Researcher: The surface this binder covers is a pair of helical stretches and their neighbouring loops, with hydrophobic side chains in the middle and charged ones around the rim. It belongs to a UPF0033 domain-containing protein from unclassified Candidatus Rokubacteria.

The target sequence is: MDSPHQVLDCRDELCPGPVIKVAKTLKTLGLNQVLEVHATDPGVVPDMEALAKQTGQQILEVVQEPDRTRILIRRLR

The starting minibinder, 71 residues long, is: MDEEEELRELLEFIAAAFDELGDEISEEIISAIGAMFDEAVRNGNSERVIERLRSYVEFLEEIREMREEEN

The two are predicted to dock like this:
């Protein structure tokens, strides 16, 4: 699962904006497809972890980069 | 509804909903929401903070909807 099905750019958006967009976008993906999220608000990580845990999705990777956070989420449900 | 009362009601609803989720991640989110409420009261930027708090209600609704579809 190396290439995401879709990339969602949420840089410069304040929480919980990114996680709401992710939730809505995941509903448009097929099962096992991957969404890659780019964000800058450090609060995105706990938001995405809460979403994944509570809705049964899978966080594949959280990568902290100097200018952004990259989060890969796979739709399981 | 006046803005201060709406802020309080939103904060109470959101905090209770996240506590019911029962995980460590919810505590960080609740703390951030509390800080937003304090900023609105202190600095008078209630309209923007209310929009963010309403967005947290939307986040909770997205969680509920996705959980209902998992059959």
């Amino acid at each position: 699962m190396d290439s995401p099905h879709q990339v969602l750019d949420c840089r410069d958006e304040l929480c919980p904006g990114p996680v709401i967009k992710v939730a809505k976008t995941l509903k448009t993906l097929g099962l096992n497809q991957v969404l890659e999220v780019h964000a800058t608000d450090p609060g995105v990580v706990p938001d995405m972890e809460a979403l994944a845990k509570q809705t049964g999705q899978q966080i594949l990777e959280v990568v902290q980069e100097p200018d952004r956070t990259r989060i890969l989420i796979r739709r399981l449900r | 509804m006046d803005e201060e009362e709406e802020l309080r009601e939103l904060l109470e609803f959101i905090a209770a909903a996240f506590d019911e989720l029962g995980d460590e991640i919810s505590e960080e989110i609740i703390s951030a929401i509390g800080a937003m409420f304090d900023e609105a009261v202190r600095n008078g930027n209630s309209e923007r903070v209310i929009e963010r708090l309403r967005s947290y209600v939307e986040f909770l609704e997205e969680i509920r909807e996705m959980r209902e579809e998992e059959n």

How do they meet?

Modeller: All structures and binding outcomes here come from computation, and none is a measurement. The binder's third helix supplies most of the interface, setting F59 and M66 against hydrophobic target residues while its glutamates pair with target K24, K27 and R77. Helix 2, the loop before it and L21 of helix 1 cover the stretch from target P46 to Q54.

Researcher: With that as the working design, what do Y56→V, F59→W and E70→G do together?

Modeller: Predicted affinity falls steeply. All three sit in helix 3, where Y56 lies against target C15 and P16, F59 against target V19, I20, D47 and L51, and E70 pairs with target R77. The mutant cannot be placed reliably on the target, and no single change can be blamed from this result.

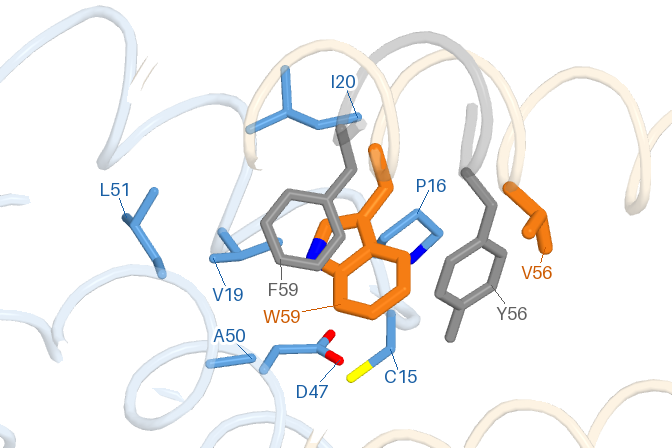
F59→W and Y56→V laid onto the earlier pose near target C15, P16, V19 and L51, with old side chains gray, new ones orange and target residues blue. Here and below, any dashes link polar atoms that lie close in one sampled model; the text follows the consensus of the predictions, so the two can differ.

Researcher: What about I25→M in helix 2?

Modeller: It is predicted to weaken binding greatly. The isoleucine rests on target P46, E49 and A50, and the methionine mutant has no dependable pose. A flexible chain may support this design less well than a stiff, branched one.

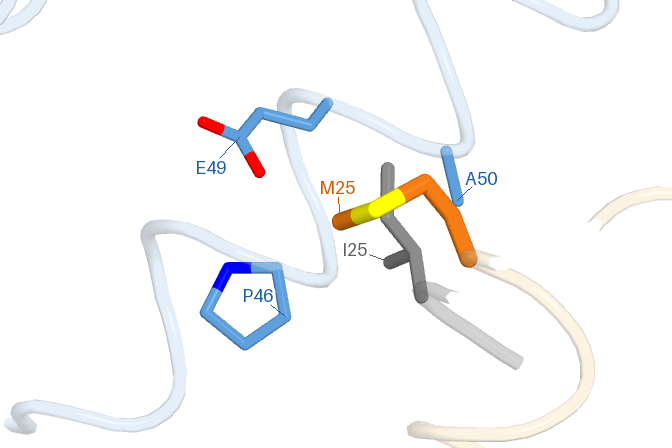
I25→M beside target P46, E49 and A50.

Researcher: And R52→Q in helix 3?

Modeller: Predicted binding is sharply reduced. R52 lies along target L14 and hydrogen-bonds to the backbone of target C15. Glutamine is shorter and uncharged, so it may be unable to do both, though the mutant's placement is too uncertain to tell.

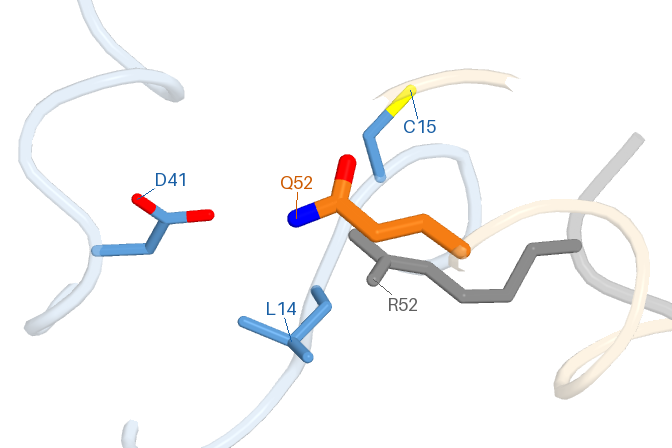
R52→Q with target L14, C15 and D41.

Researcher: Further along that helix, how does E62→W fare?

Modeller: The change is predicted to be very harmful. E62 touches target A23 and K24 and forms a salt bridge with target K27. No convincing complex emerges with tryptophan, which removes the negative charge beside those lysines and may also be too bulky.

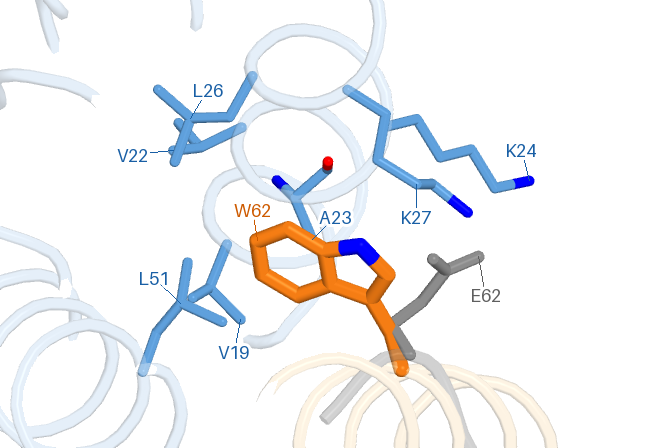
E62→W laid onto the earlier pose, near target A23, K24 and K27.

Researcher: What happens with E65→L, a turn later?

Modeller: Predicted affinity drops a long way. The only steady contact of E65 is a salt bridge to target K27, which leucine cannot make. The mutant has no trustworthy pose, suggesting that even a charge pair at the rim can help hold the helix in place.

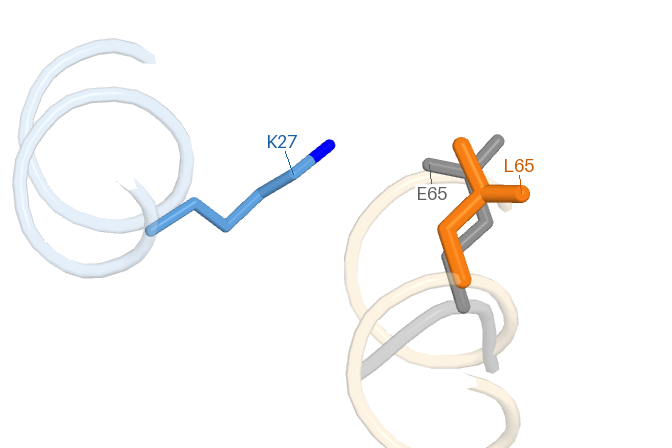
E65→L next to target K27.

Researcher: And its neighbour, M66→V?

Modeller: That is predicted to weaken binding severely. M66 reaches among target A23, L26, K27 and T55. Valine is probably too short to fill that space, and its branching suits a helix less well, but there is no reliable complex to confirm either explanation.

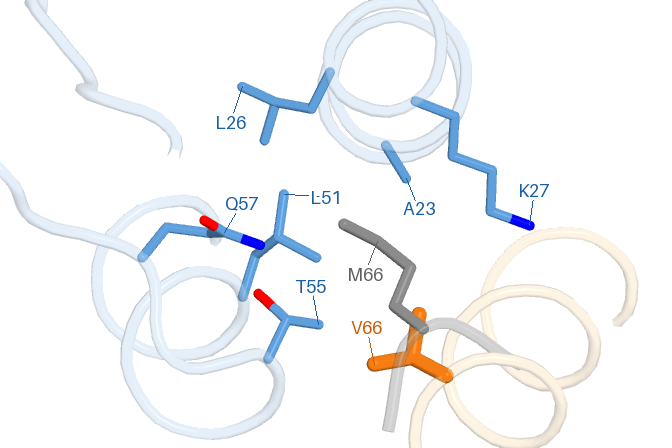
M66→V among target A23, L26, K27 and T55.

Researcher: What does F59→N do?

Modeller: Predicted binding is reduced. The binder adopts a different pose: where phenylalanine meets target V19, I20, D47 and L51, asparagine meets target L14 and C15 and hydrogen-bonds to the C15 backbone. The new polar contact apparently does not make up for losing a ring on the hydrophobic patch.

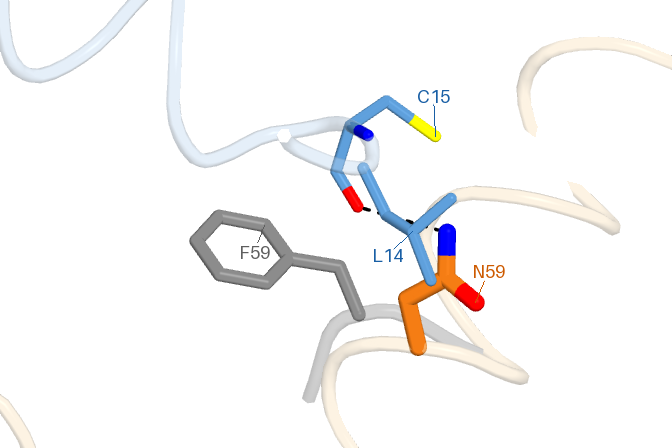
F59→N near target L14 and C15, with the old binder laid onto the new pose.

Researcher: How about D23→P, in the loop before helix 2?

Modeller: Predicted affinity falls heavily. Binder D23 leans on target K53 and hydrogen-bonds to target Q54. Proline's side chain cannot form that bond and restricts the backbone, either of which might explain why the mutant finds no clear position on the target.

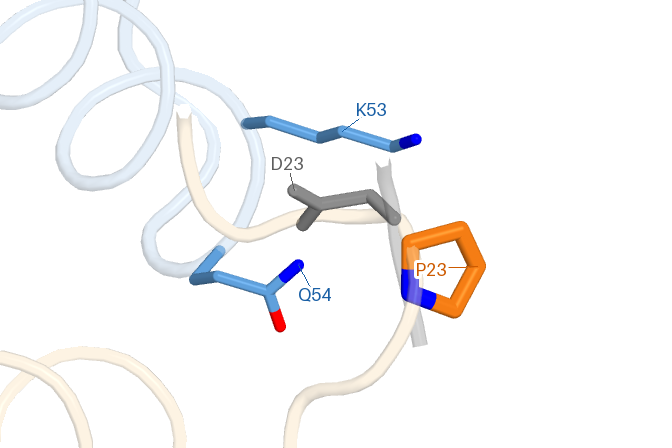
D23→P laid onto the earlier pose, beside target K53 and Q54.

Researcher: What does F59→W do on its own?

Modeller: It is predicted to be highly harmful even alone, leaving no credible pose. With the asparagine result, this suggests that the patch around target V19 and L51 suits a hydrophobic group of about phenylalanine's size. It does not tell us whether Y56→V or E70→G would be tolerated.

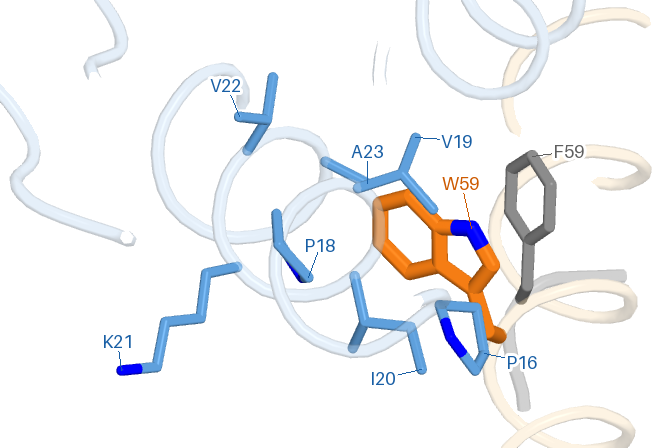
F59→W laid onto the earlier pose, near target P16, V19, I20 and A23.

Researcher: And the charge reversal E70→K, at the end of helix 3?

Modeller: Predicted binding is essentially unchanged. The glutamate's packing and salt bridge with target R77 disappear, and lysine finds no lasting partner. That pair seems dispensable, perhaps because helix ends tend to fray. The starting sequence remains the working design.

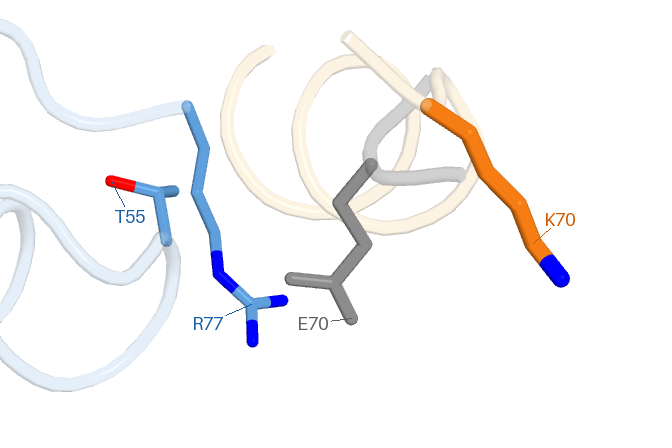
E70→K with target T55 and R77.

Researcher: What comes of S55→G, within helix 3?

Modeller: Predicted affinity rises, and this mutant becomes the working design. Serine sits against target P16, whereas glycine only grazes target P16 and I20. Binder Y56 gains a hydrogen bond to target D47, while F59 loses contact with target I20. Glycine usually costs helix stability, but removing the side chain may let this helix settle more favorably on the target.

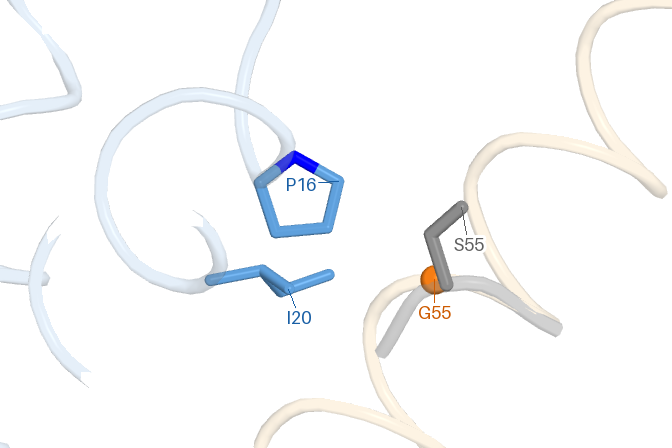
S55→G beside target P16 and I20.

Researcher: With G55 in place, what about I29→L, E58→L and E62→F?

Modeller: Together they are predicted to weaken binding drastically. I29 in helix 2 covers target P46, E58 touches target I20 and pairs with target K24, and E62 pairs with target K27. The mutant has no well-defined pose. Losing both salt bridges is a plausible cause, though the three effects cannot be separated.

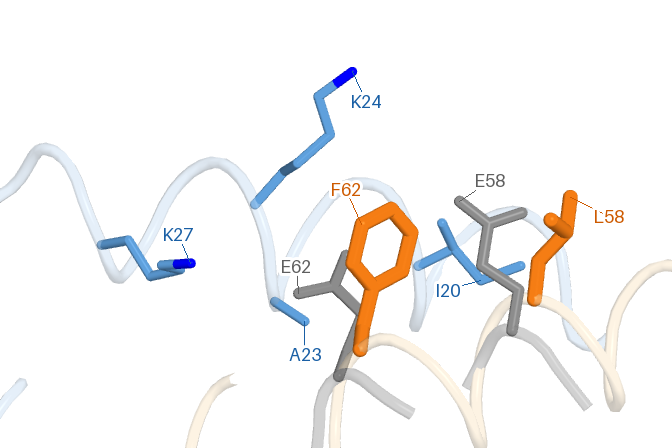
E62→F and E58→L with target I20, A23, K24 and K27.

Researcher: And E62→M alone?

Modeller: Predicted affinity falls. Methionine keeps the contacts with target A23 and K24, and binder Y56 gains packing against target D47, but the salt bridge to target K27 is gone. Since the packing survives, the charge itself appears to matter.

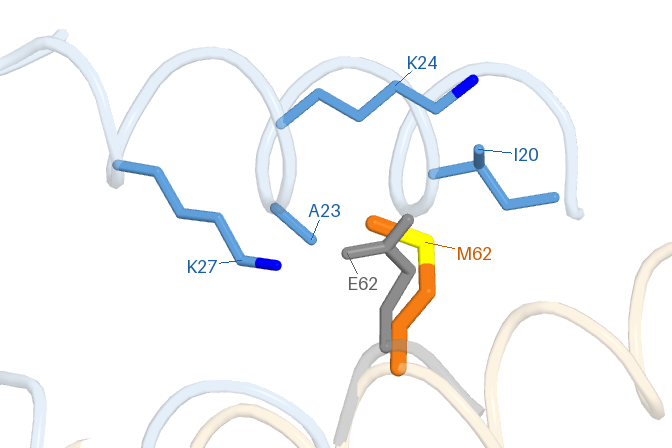
E62→M near target A23, K24 and K27.

Researcher: How do I29→F, E58→Q and E62→Y fare as a set?

Modeller: Predicted binding is greatly reduced, and the binder's placement becomes uncertain. Glutamine and tyrosine can form hydrogen bonds, but neither replaces the charge facing target K24 and K27. Phenylalanine might also crowd target P46, where the isoleucine rests, so the cause stays open.

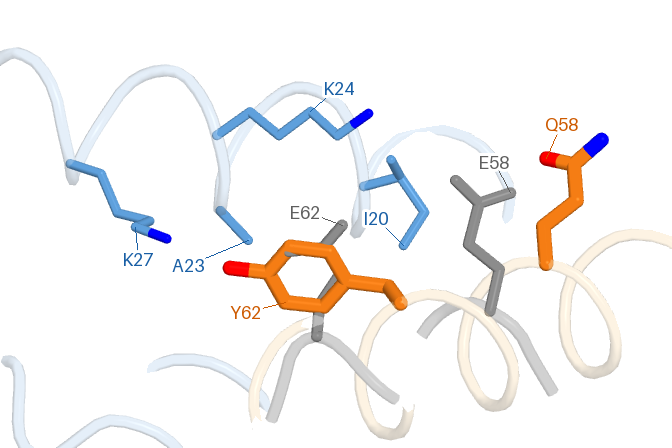
E62→Y and E58→Q with target I20, A23, K24 and K27.

Researcher: What about I29→V, E62→I and R64→L?

Modeller: This combination is predicted to be very harmful. V29 loses the contact with target P46 and merely brushes target A50. I62 keeps target A23 but loses K24 and K27, and binder M66 slips off target A23. Position 64 in helix 3 has no stable target contact before or after. Thinner packing and the missing salt bridge could both contribute.

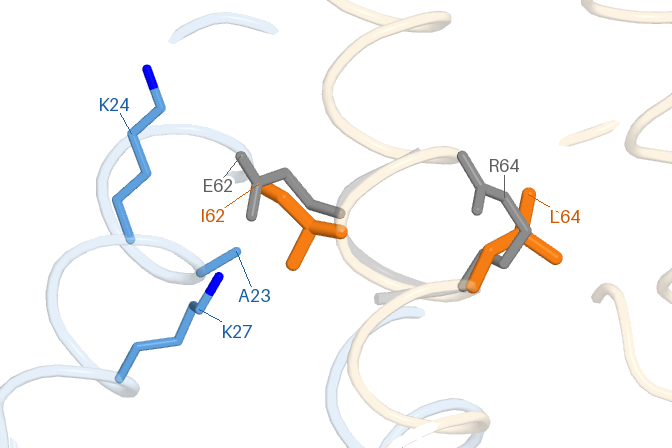
E62→I and R64→L with target A23, K24 and K27.

Researcher: And I30→M and A32→H in helix 2, together with E70→N?

Modeller: They are predicted to strengthen binding, and all three join the working design. E70 has no persistent target contact in the G55 design, whereas N70 hydrogen-bonds to the backbone of target T55 and rests against target R77. Position 30 stays off the interface, and H32 just reaches target G43 and P46, which alanine does not. Binder Y56 gains packing on target C15 and D47, although binder E28 comes near the like-charged target E49. The asparagine's hydrogen bond is an appealing explanation, but the credit belongs to the set.

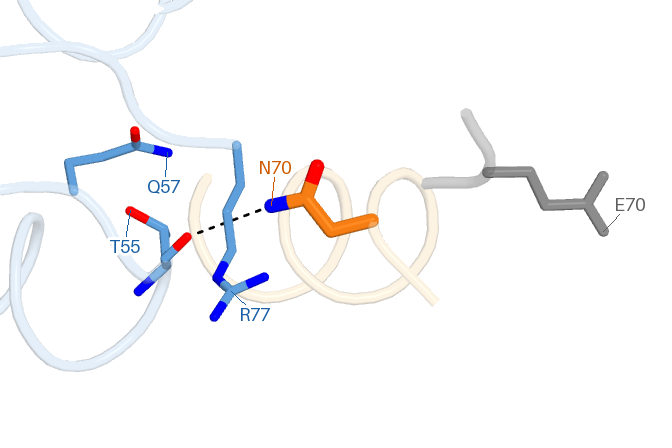
E70→N near target T55, Q57 and R77, with the old binder laid onto the new pose.

Researcher: What does I25→M do in this background?

Modeller: Here predicted binding is improved, and the change is kept. Isoleucine touches target P46, E49, A50 and K53, while methionine keeps only P46 and E49. Binder D23 shifts its packing from target K53 to A50 and Q54, F59 picks up target D47, and I63 loses target Q54. Binder E28 also no longer sits close to target E49. The benefit may come from this resettling and the eased repulsion. The same change is predicted to be very harmful in the starting design, so its effect evidently depends on the rest of the binder.

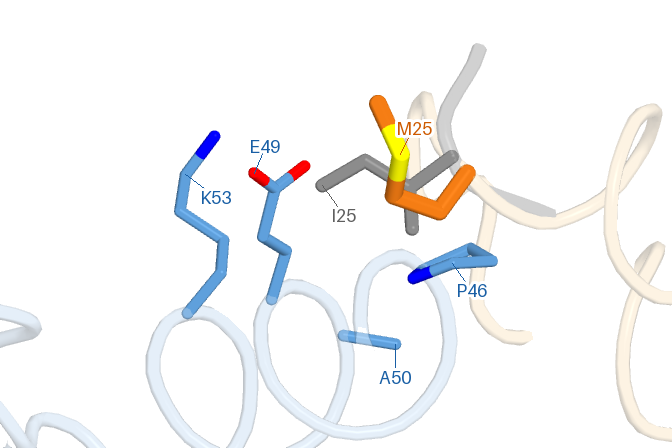
I25→M beside target P46, E49, A50 and K53.

Researcher: And E24→G, in the adjoining loop?

Modeller: Predicted affinity falls sharply. Binder E24 only skims target K53, and glycine makes no steady contact. Binder D23 loses target A50, F59 loses target D47, and E28 again approaches target E49, although M25 gains target A50 and I63 regains target Q54. The direct contact hardly explains so large an effect; a looser loop might.

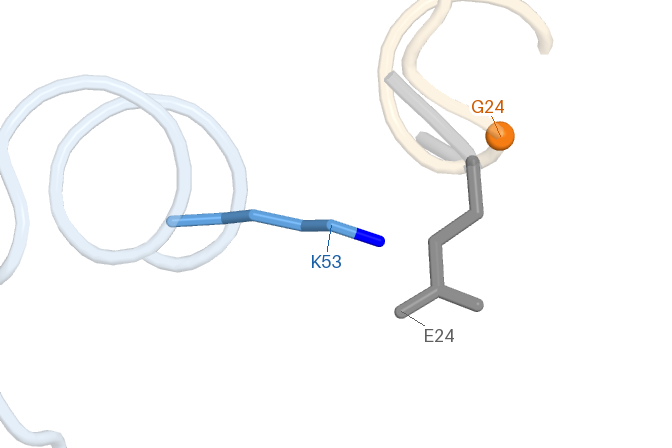
E24→G next to target K53.

Researcher: Which design comes out best overall?

Modeller: The one carrying I25→M, I30→M, A32→H, S55→G and E70→N. Its predicted binding is greatly improved over the start, and its interface is modelled with confidence.

Its sequence is: MDEEEELRELLEFIAAAFDELGDEMSEEIMSHIGAMFDEAVRNGNSERVIERLRGYVEFLEEIREMREENN

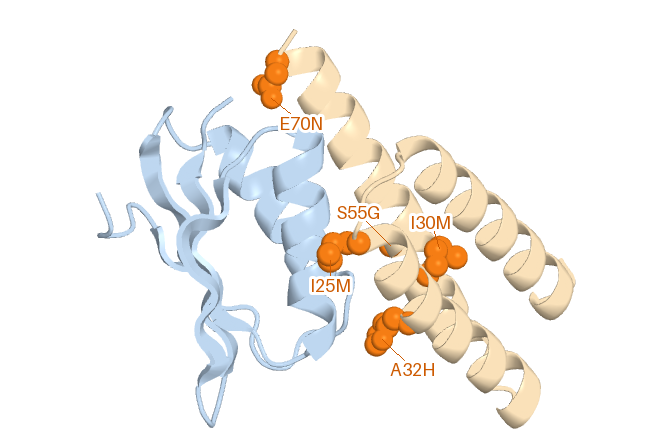
The final complex, with the target pale blue, the binder pale orange and side chains that differ from the start as orange spheres.

Researcher: So what does this target want from a binder?

Modeller: The predictions favor a helix with well-fitted hydrophobic residues and an acidic edge. On the binder, that means phenylalanine at 59 against target V19 and L51, and a long methionine at 66 against target A23, K27 and T55. Glutamates at 62 and 65 pair with target K27. E58 pairs with target K24, though it is never changed alone. R52 holds the target loop at L14 and C15 and, in the final design, pairs with target D41. Glycine is favored over serine at 55, beside a Y56 that hydrogen-bonds to target D47.

Along target P46 to Q54, the predictions favor keeping binder D23 and E24 in the loop, with hydrophobic residues at 25 and 29. Methionine at 25 is favored only with the other retained changes present. Position 70 can do without its negative charge, and asparagine there is part of a helpful set. The things to avoid are tryptophan or a small polar residue at 59, a short branched residue at 66, glutamine at 52, proline at 23, glycine at 24, and uncharged replacements for the glutamates that face the target's lysines.